Reading a nanobody interface with a DUF600 family protein

An arginine sits on a strand of the target, a positive charge in a site otherwise rich in aromatic rings and acidic side chains. The target is a DUF600 family protein from Gammaproteobacteria, and the binder is a nanobody.

Target sequence: MATLKEFVELVDHLIELTQEKTITWLREEAPSSLMINGSKVKHVYTTEYNNKNLRIYEELYKYYTDEDEYHWQNRTIIDFVDGEDSIFEFPQTSNSWDLLKAIQYRDVDIDGFMNDILKRK

Starting nanobody: EVQLVESGGGLVQPGGSLTLSCAASGSIFIFYEMAWYRQAPGKKRELVAGIASDGNPNYMDSVKGRFTISRDNAKNSVYLQMNSLRAEDTAVYYCAAHGPHSRRRSLSSLYWGQGTLVTVSS

Predicted starting complex, target first:
């Protein structure tokens, strides 16, 4: 059985691979299946790595405080997928958000923007 | 699927302290968000505190500063340390688990223990 520490290490490794451009992520519209219980998801990022399809996204979900009342709560979800279907969801780790930020950094091309604005070589 | 068993309830005087425990059985505790809810007679079951798999806790305002939720992933256990207890804290306390693939967020979609009674009375 994999440990929480090993999942943290796995996510750290995915961050490194993303920063090194060894893996790249495709931004896609969130499938409707992620929102059937009232959750809000804008985009998902997907990649193929080591013969597995990975997905990461931020979910805004209802956290019920009693049977009628809730507050909105955020979490970062990483899962293995088959098409749109989740087949294995990672445990929540504090570095999952760091992976999402690393992906967004590449997706927006922050380095290109900084080079253009700051005239970096 | 997870099975939950609470313990540690009892009778305590106002201002006293009590520690509740929740033992989880089944398989994959680290994938579950855990919470304590409570239900007083004639009232809705309400959240007390929750804790994510990474140990990040959250509290309802009514218990913030008095209660501490914690988890021990090695023992598949969740704890609620209750200090400065008041009469309004009298309730049956339930351990709850939110599964990793569940998209339903209503209380009916959680796994529940049987509950443990806490009575705060002189």
């Amino acid at each position: 059985m994999a440990t929480l520490k090993e999942f943290v290490e796995l996510v750290d490794h995915l961050i490194e691979l993303t920063q090194e451009k060894t893996i790249t992520w495709l931004r896609e519209e969130a499938p409707s299946s992620l929102m059937i219980n009232g959750s809000k998801v804008k985009h998902v990022y997907t990649t193929e790595y080591n013969n597995k399809n990975l997905r990461i996204y931020e979910e805004l979900y209802k956290y019920y405080t009693d049977e009628d009342e809730y507050h909105w709560q955020n979490r970062t979800i990483i899962d293995f997928v088959d098409g749109e279907d989740s087949i294995f969801e990672f445990p929540q780790t504090s570095n999952s958000w760091d992976l999402l930020k690393a992906i967004q950094y590449r997706d927006v091309d922050i380095d290109g923007f900084m080079n253009d604005i700051l005239k970096r070589k | 699927e997870v099975q939950l068993v609470e313990s540690g309830g009892g009778l305590v005087q106002p201002g006293g302290s009590l520690t509740l425990s929740c033992a989880a059985s089944g398989s994959i505790f680290i994938f579950y968000e855990m919470a304590w809810y409570r239900q007083a007679p004639g009232k809705k079951r309400e959240l007390v505190a929750g804790i994510a798999s990474d140990g990040n806790p959250n509290y309802m305002d009514s218990v913030k500063g008095r209660f501490t939720i914690s988890r021990d992933n090695a023992k598949n256990s969740v704890y609620l340390q209750m200090n400065s207890l008041r009469a309004e804290d009298t309730a049956v306390y339930y351990c709850a688990a939110h599964g990793p693939h569940s998209r339903r967020r209503s209380l009916s979609s959680l796994y529940w223990g049987q509950g443990t009674l806490v009575t705060v009375s002189s």

Every structure and binding effect described here is computed, not measured. Numbering runs sequentially along each chain and follows no antibody scheme.

At the start, the binder's CDR1 meets that arginine, Arg75, and a hydrophobic patch around target Phe88 and Pro91. CDR2 lies by target Gln92 and Thr93, the framework runs along target residues 63 to 68, and CDR3 reaches target Asn37 and Glu89. Each candidate makes substitutions in the parent, the best nanobody so far, and is compared with it.

Q: Asp54 in CDR2 rests against target Thr93. What does D54E do?

A: The ranking is essentially unchanged, and the parent stays. Glu54 keeps the Thr93 contact and hydrogen-bonds to the side chain and backbone of target Ser94. These bonds may only just repay the cost of ordering a longer side chain.

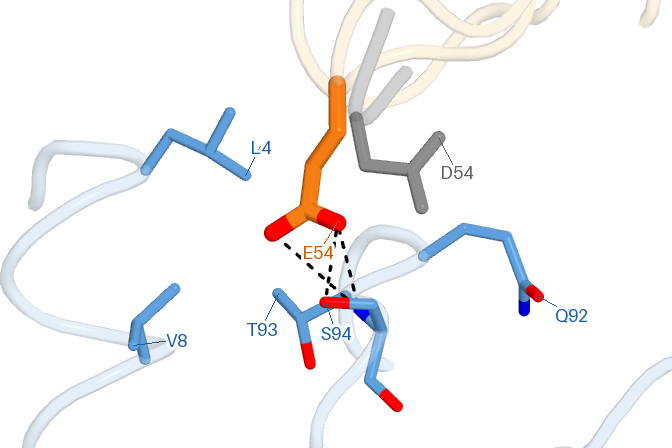
D54E beside target Gln92, Thr93 and Ser94, with the old side chain gray, the new one orange and target residues blue. The close-ups each come from a single predicted structure, whose polar contacts are dashed; a bond that most other predictions lack is treated as absent in the text.

Q: Asn58 in CDR2 only grazes target Tyr63 and Gln73. How does N58I fare?

A: It ranks higher and becomes the parent. Ile58 packs against Tyr63, although binder Ile28 leaves target Met1. A branched hydrocarbon probably covers the aromatic ring better than a polar amide does.

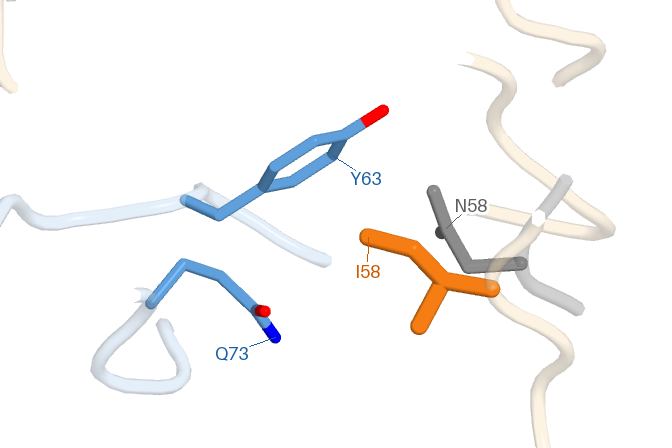
N58I with target Tyr63 and Gln73.

Q: Glu33 in CDR1 hydrogen-bonds to target Tyr61 and forms a salt bridge with Arg75. What follows from E33Y?

A: A large predicted loss. Tyr33 lies against target Tyr63, but both polar links disappear. An added ring contact seems a poor exchange for a carboxylate that balances the arginine's charge.

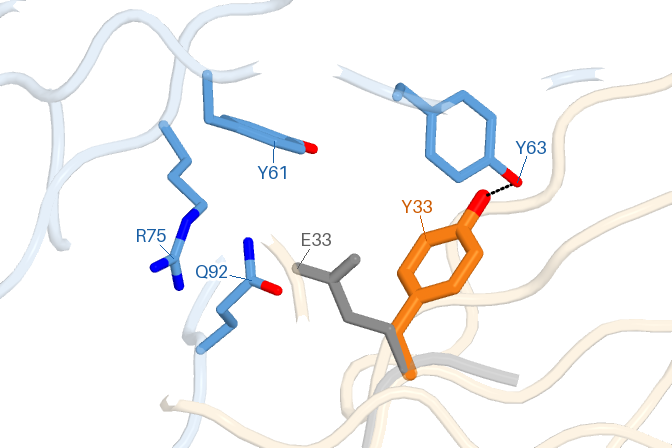
E33Y among target Tyr61, Tyr63, Arg75 and Gln92.

Q: In CDR1, Ser27 brushes target Met1, while Phe31 nestles against target Phe88, Phe90 and Pro91. Where does S27F/F31Y rank?

A: Lower than the parent. Phe27 finds no lasting partner, and Tyr31 keeps Phe90 and Pro91 but loses Phe88. The hydroxyl may suit this nonpolar patch poorly, though either substitution could be responsible.

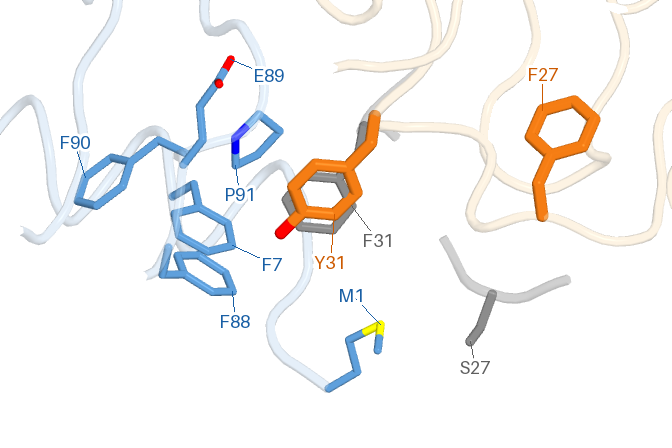
S27F/F31Y with target Met1, Phe7, Phe88, Phe90 and Pro91.

Q: Gly50 in CDR2 has only glancing contact with target Tyr63. What is the effect of G50K?

A: The predicted effect is negative. Lys50 touches Tyr63 and hydrogen-bonds to target Tyr61 and Gln73, yet the salt bridge from binder Glu33 to target Arg75 is lost. A long, positive side chain plausibly disturbs a pairing worth more than its own new bonds.

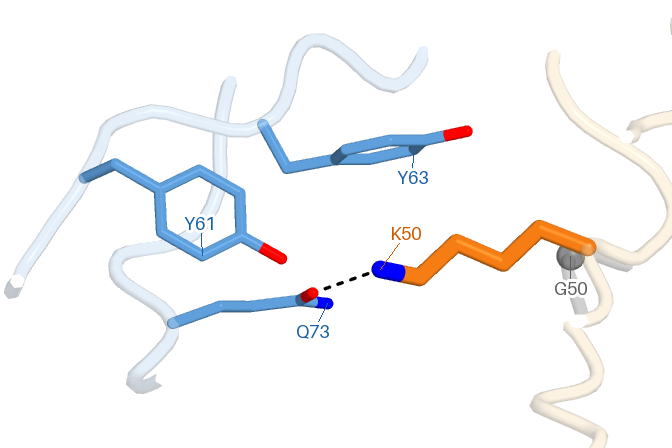
G50K near target Tyr61, Tyr63 and Gln73.

Q: In CDR3, His101 contacts target Glu89, and Leu107 lies against target Asp66 and Glu67. What happens with H101R/L107V?

A: The modelled interface deteriorates sharply. Arg101 bonds to the backbone of target Ile87 in place of the Glu89 contact, while Val107 keeps both neighbours. Binder Ile30 moves from target Pro91 to Phe7, and binder Lys44 loses target Glu67. These modest shifts do not readily explain so large a loss or show which substitution causes it.

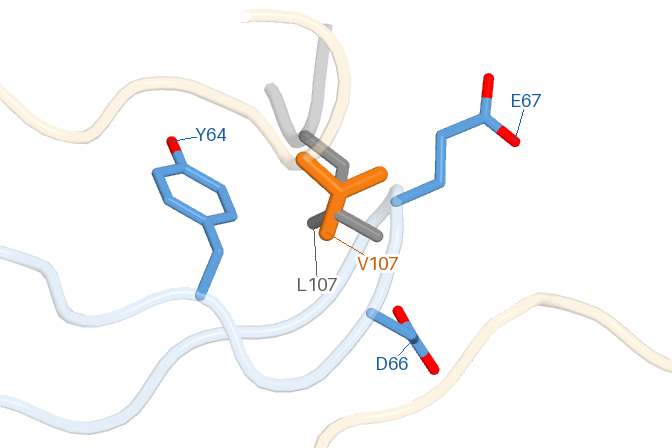
L107V with target Tyr64, Asp66 and Glu67.

Q: Arg103 in CDR3 forms salt bridges with target Glu59 and Glu89, close to the like charge of Arg75. Binder Leu107 still touches target Asp66 and Glu67. How does R103Y/L107K compare?

A: It ranks far lower. Tyr103 scarcely reaches target Phe88 and Glu89, and Lys107 makes no stable contact despite the acids nearby. Losing the salt bridges and the leucine's packing could both matter. A lysine placed near acids does not necessarily pair with them.

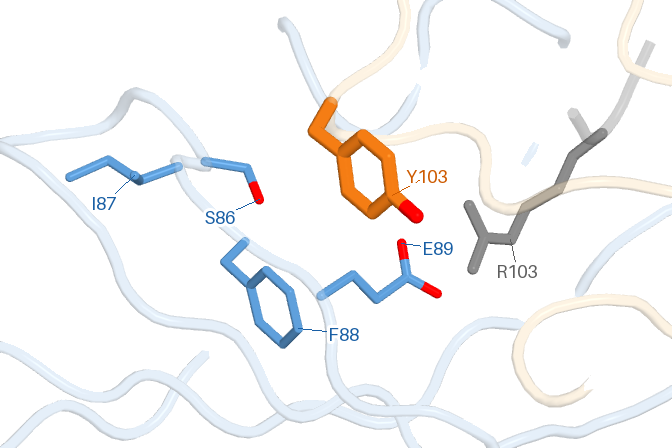
R103Y near target Ser86, Ile87, Phe88 and Glu89, with the old binder laid onto the new pose.

Q: Ser53 in CDR2 hydrogen-bonds to the backbone of target Gln92. What does S53I bring?

A: The candidate is predicted to bind more weakly. Ile53 contacts target Leu4, Pro91 and Gln92, but the hydrogen bond goes, and binder Ile30 and Asp54 lose target Pro91 and Thr93 respectively. The bulkier group appears to gain its contacts at its neighbours' expense.

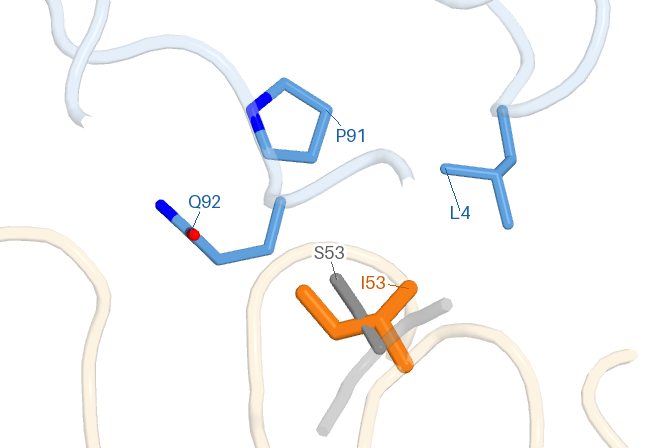
S53I with target Leu4, Pro91 and Gln92.

Q: Binder Glu33 engages target Tyr61 and Arg75, and binder Asp54 sits against target Thr93 and Ser94. What comes of E33Y/D54A?

A: The predicted loss is large. Tyr33 again trades the polar links for target Tyr63, while Ala54 retains both loop contacts. Since E33Y alone ranks far lower, it is probably enough to explain this, and little can be said about the alanine.

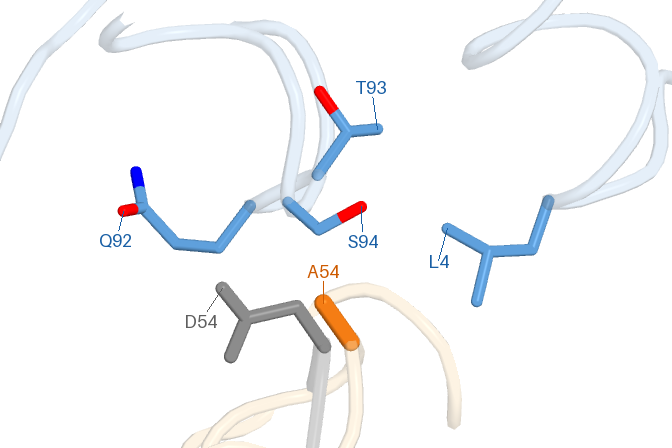
D54A beside target Leu4, Gln92, Thr93 and Ser94.

Q: With binder Asp54 against target Thr93 and Ser94, how does D54L fare?

A: It ranks lower. Leu54 keeps Thr93 and reaches target Leu4 but leaves Ser94, and binder Ile30 loses target Pro91. Given that glutamate is tolerated here, this polar stretch of loop may prefer an acid to a bulky hydrocarbon.

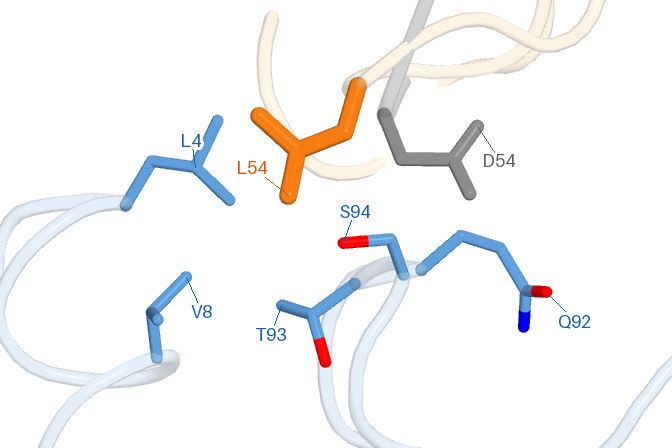
D54L with target Leu4, Val8, Thr93 and Ser94.

Q: Binder Arg103 bridges to target Glu59 and Glu89 while lying near Arg75. What does R103L do?

A: The modelled interface deteriorates. Leu103 settles against target Asn37, and both salt bridges vanish. In this parent, their attraction apparently outweighs any repulsion from Arg75.

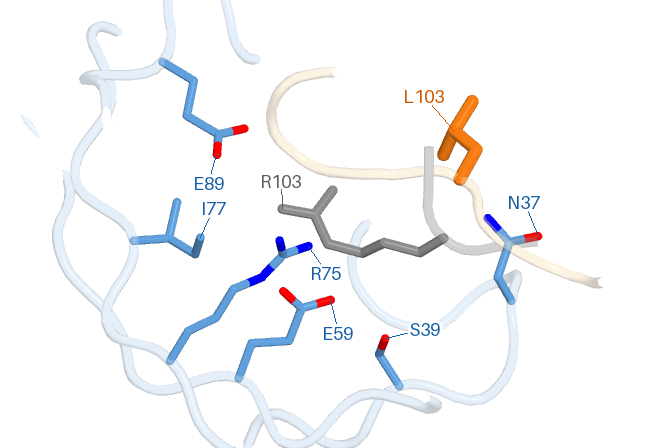
R103L among target Asn37, Glu59, Arg75 and Glu89.

Q: Pro100 in CDR3 has no consistent contact with the target. What is the result of P100Q?

A: A predicted gain, carried forward alongside N58I. Gln100 hydrogen-bonds to target Glu89 and to the backbone at Phe90 and Gln92, and it packs against Pro91. Its own backbone bonds to target Arg75. Unlike proline, glutamine offers an amide that both donates and accepts hydrogen bonds, which likely more than offsets binder Phe31 losing target Phe90.

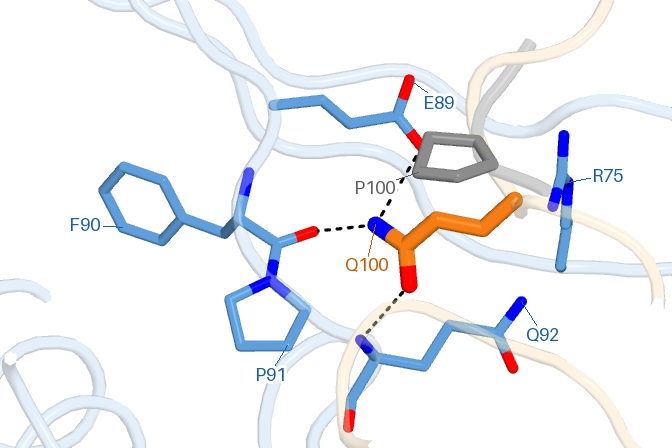
P100Q with target Arg75 and the stretch from Glu89 to Gln92.

Q: Binder Ile58 now contacts target Tyr63 and Gln73, and binder His101 only skims target Glu89. Where does I58N/H101R land?

A: It ranks lower than the parent. Asn58 hardly meets either partner, Arg101 merely grazes target Ser86, and binder Gln100 loses part of its network. The earlier gain from N58I suggests that reversing it contributes, though the arginine may add a cost of its own.

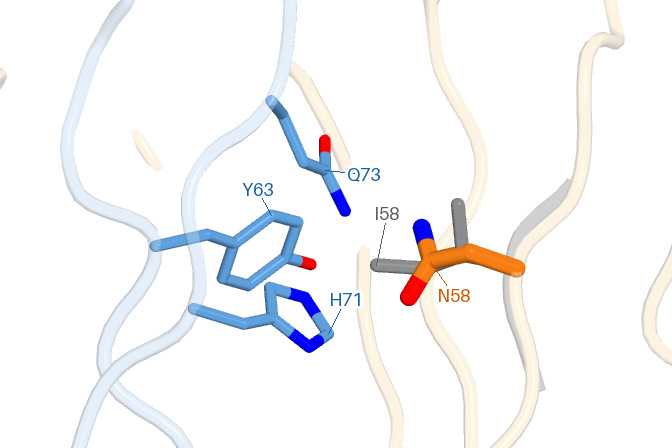
I58N beside target Tyr63, His71 and Gln73.

Q: Binder Phe31 rests on target Phe88 and Pro91, and binder Glu33 pairs with target Arg75. What happens with F31L/E33L?

A: The predicted effect is strongly negative. The binder can no longer be placed reliably, so new contacts cannot be described. Removing a broad aromatic surface and a charge pair together probably deprives CDR1 of its hold, but their shares cannot be separated.

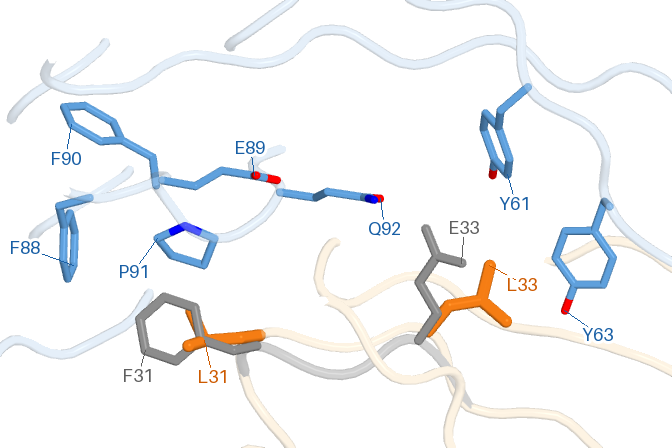
F31L/E33L laid onto the earlier design's pose, with target Tyr61, Tyr63, Phe88 and Pro91.

Q: In CDR3, His98 lacks a regular target partner, and Arg103 now bonds through its backbone to target Asn37. How does H98I/R103S compare?

A: This candidate is predicted to bind more tightly and becomes the parent. Ile98 packs against target Tyr63, and Ser103 touches and hydrogen-bonds to Asn37. Binder Ile30 and Phe31 both gain target Phe7, while binder Gln100 gives up some hydrogen bonding. Further nonpolar cover for Tyr63 may help, as at position 58. Arg103 has no salt bridges to lose in this setting, which could explain the contrast with R103L, but neither substitution can take sole credit.

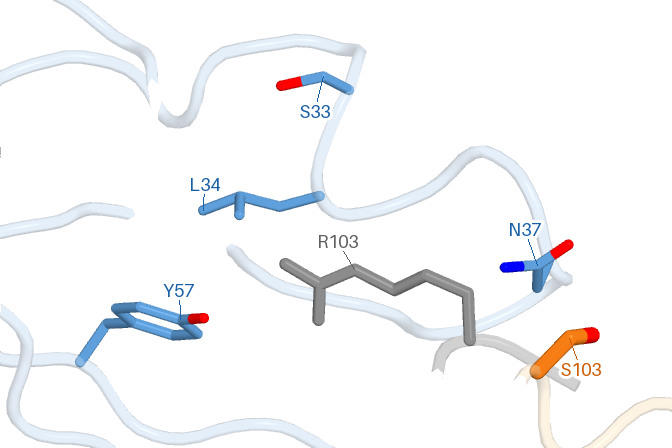
R103S with target Ser33, Leu34, Asn37 and Tyr57.

Q: Binder Ser53 still hydrogen-bonds to the backbone of target Gln92. What does S53L do?

A: It ranks far lower. Leu53 touches target Leu4, Pro91 and Gln92 without the hydrogen bond, and binder Ile30 loses target Leu4, Phe7 and Pro91. As with isoleucine, a large nonpolar group here seems to crowd Ile30 off its patch.

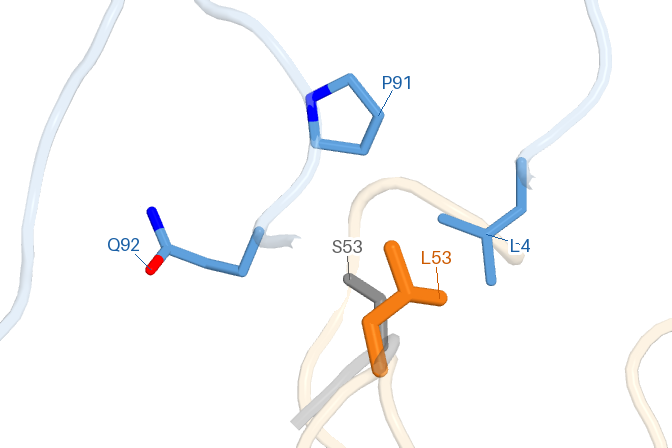
S53L beside target Leu4, Pro91 and Gln92.

The best design overall carries N58I/H98I/P100Q/R103S. It ranks far higher than the start, and its interface is predicted with confidence.

Final nanobody: EVQLVESGGGLVQPGGSLTLSCAASGSIFIFYEMAWYRQAPGKKRELVAGIASDGNPIYMDSVKGRFTISRDNAKNSVYLQMNSLRAEDTAVYYCAAIGQHSSRRSLSSLYWGQGTLVTVSS

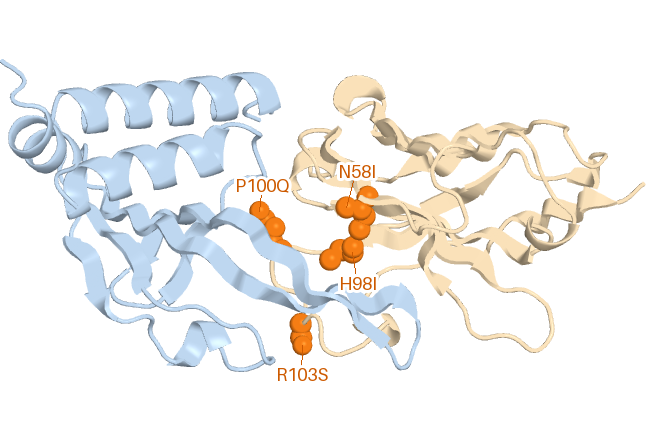
The whole final complex, with the target pale blue, the binder pale orange and the side chains that differ from the start as orange spheres.

For this target, the predictions favor an acid at binder position 33, facing target Arg75 and Tyr61, together with nonpolar packing on two patches. Binder Ile30 and Phe31 cover the patch formed by target Leu4, Phe7, Phe88, Phe90 and Pro91. Binder Leu47, Ile58 and Ile98 gather around target Tyr63, with the clearest evidence for Ile58.

Along the target's loops, the predictions favor polar side chains that can bond to backbone: a small serine at binder position 53, either acid at 54 and glutamine at 100. Serine at 103 fits beside target Asn37, at least in company with binder Ile98 and Gln100. Binder Tyr37, Lys44, Met60 and Leu107 line target residues 64 to 68, although none is tested alone.

The predictions argue against tyrosine at binder position 33, lysine at 50, bulky hydrocarbons at 53 or 54, and leucine at 103 where it displaces salt bridges. Replacing binder Phe31 or Leu107, or placing arginine at 101, also calls for caution, though that evidence comes only from paired substitutions. Across these candidates, a new contact seldom makes up for breaking a salt bridge or displacing a well-packed neighbour.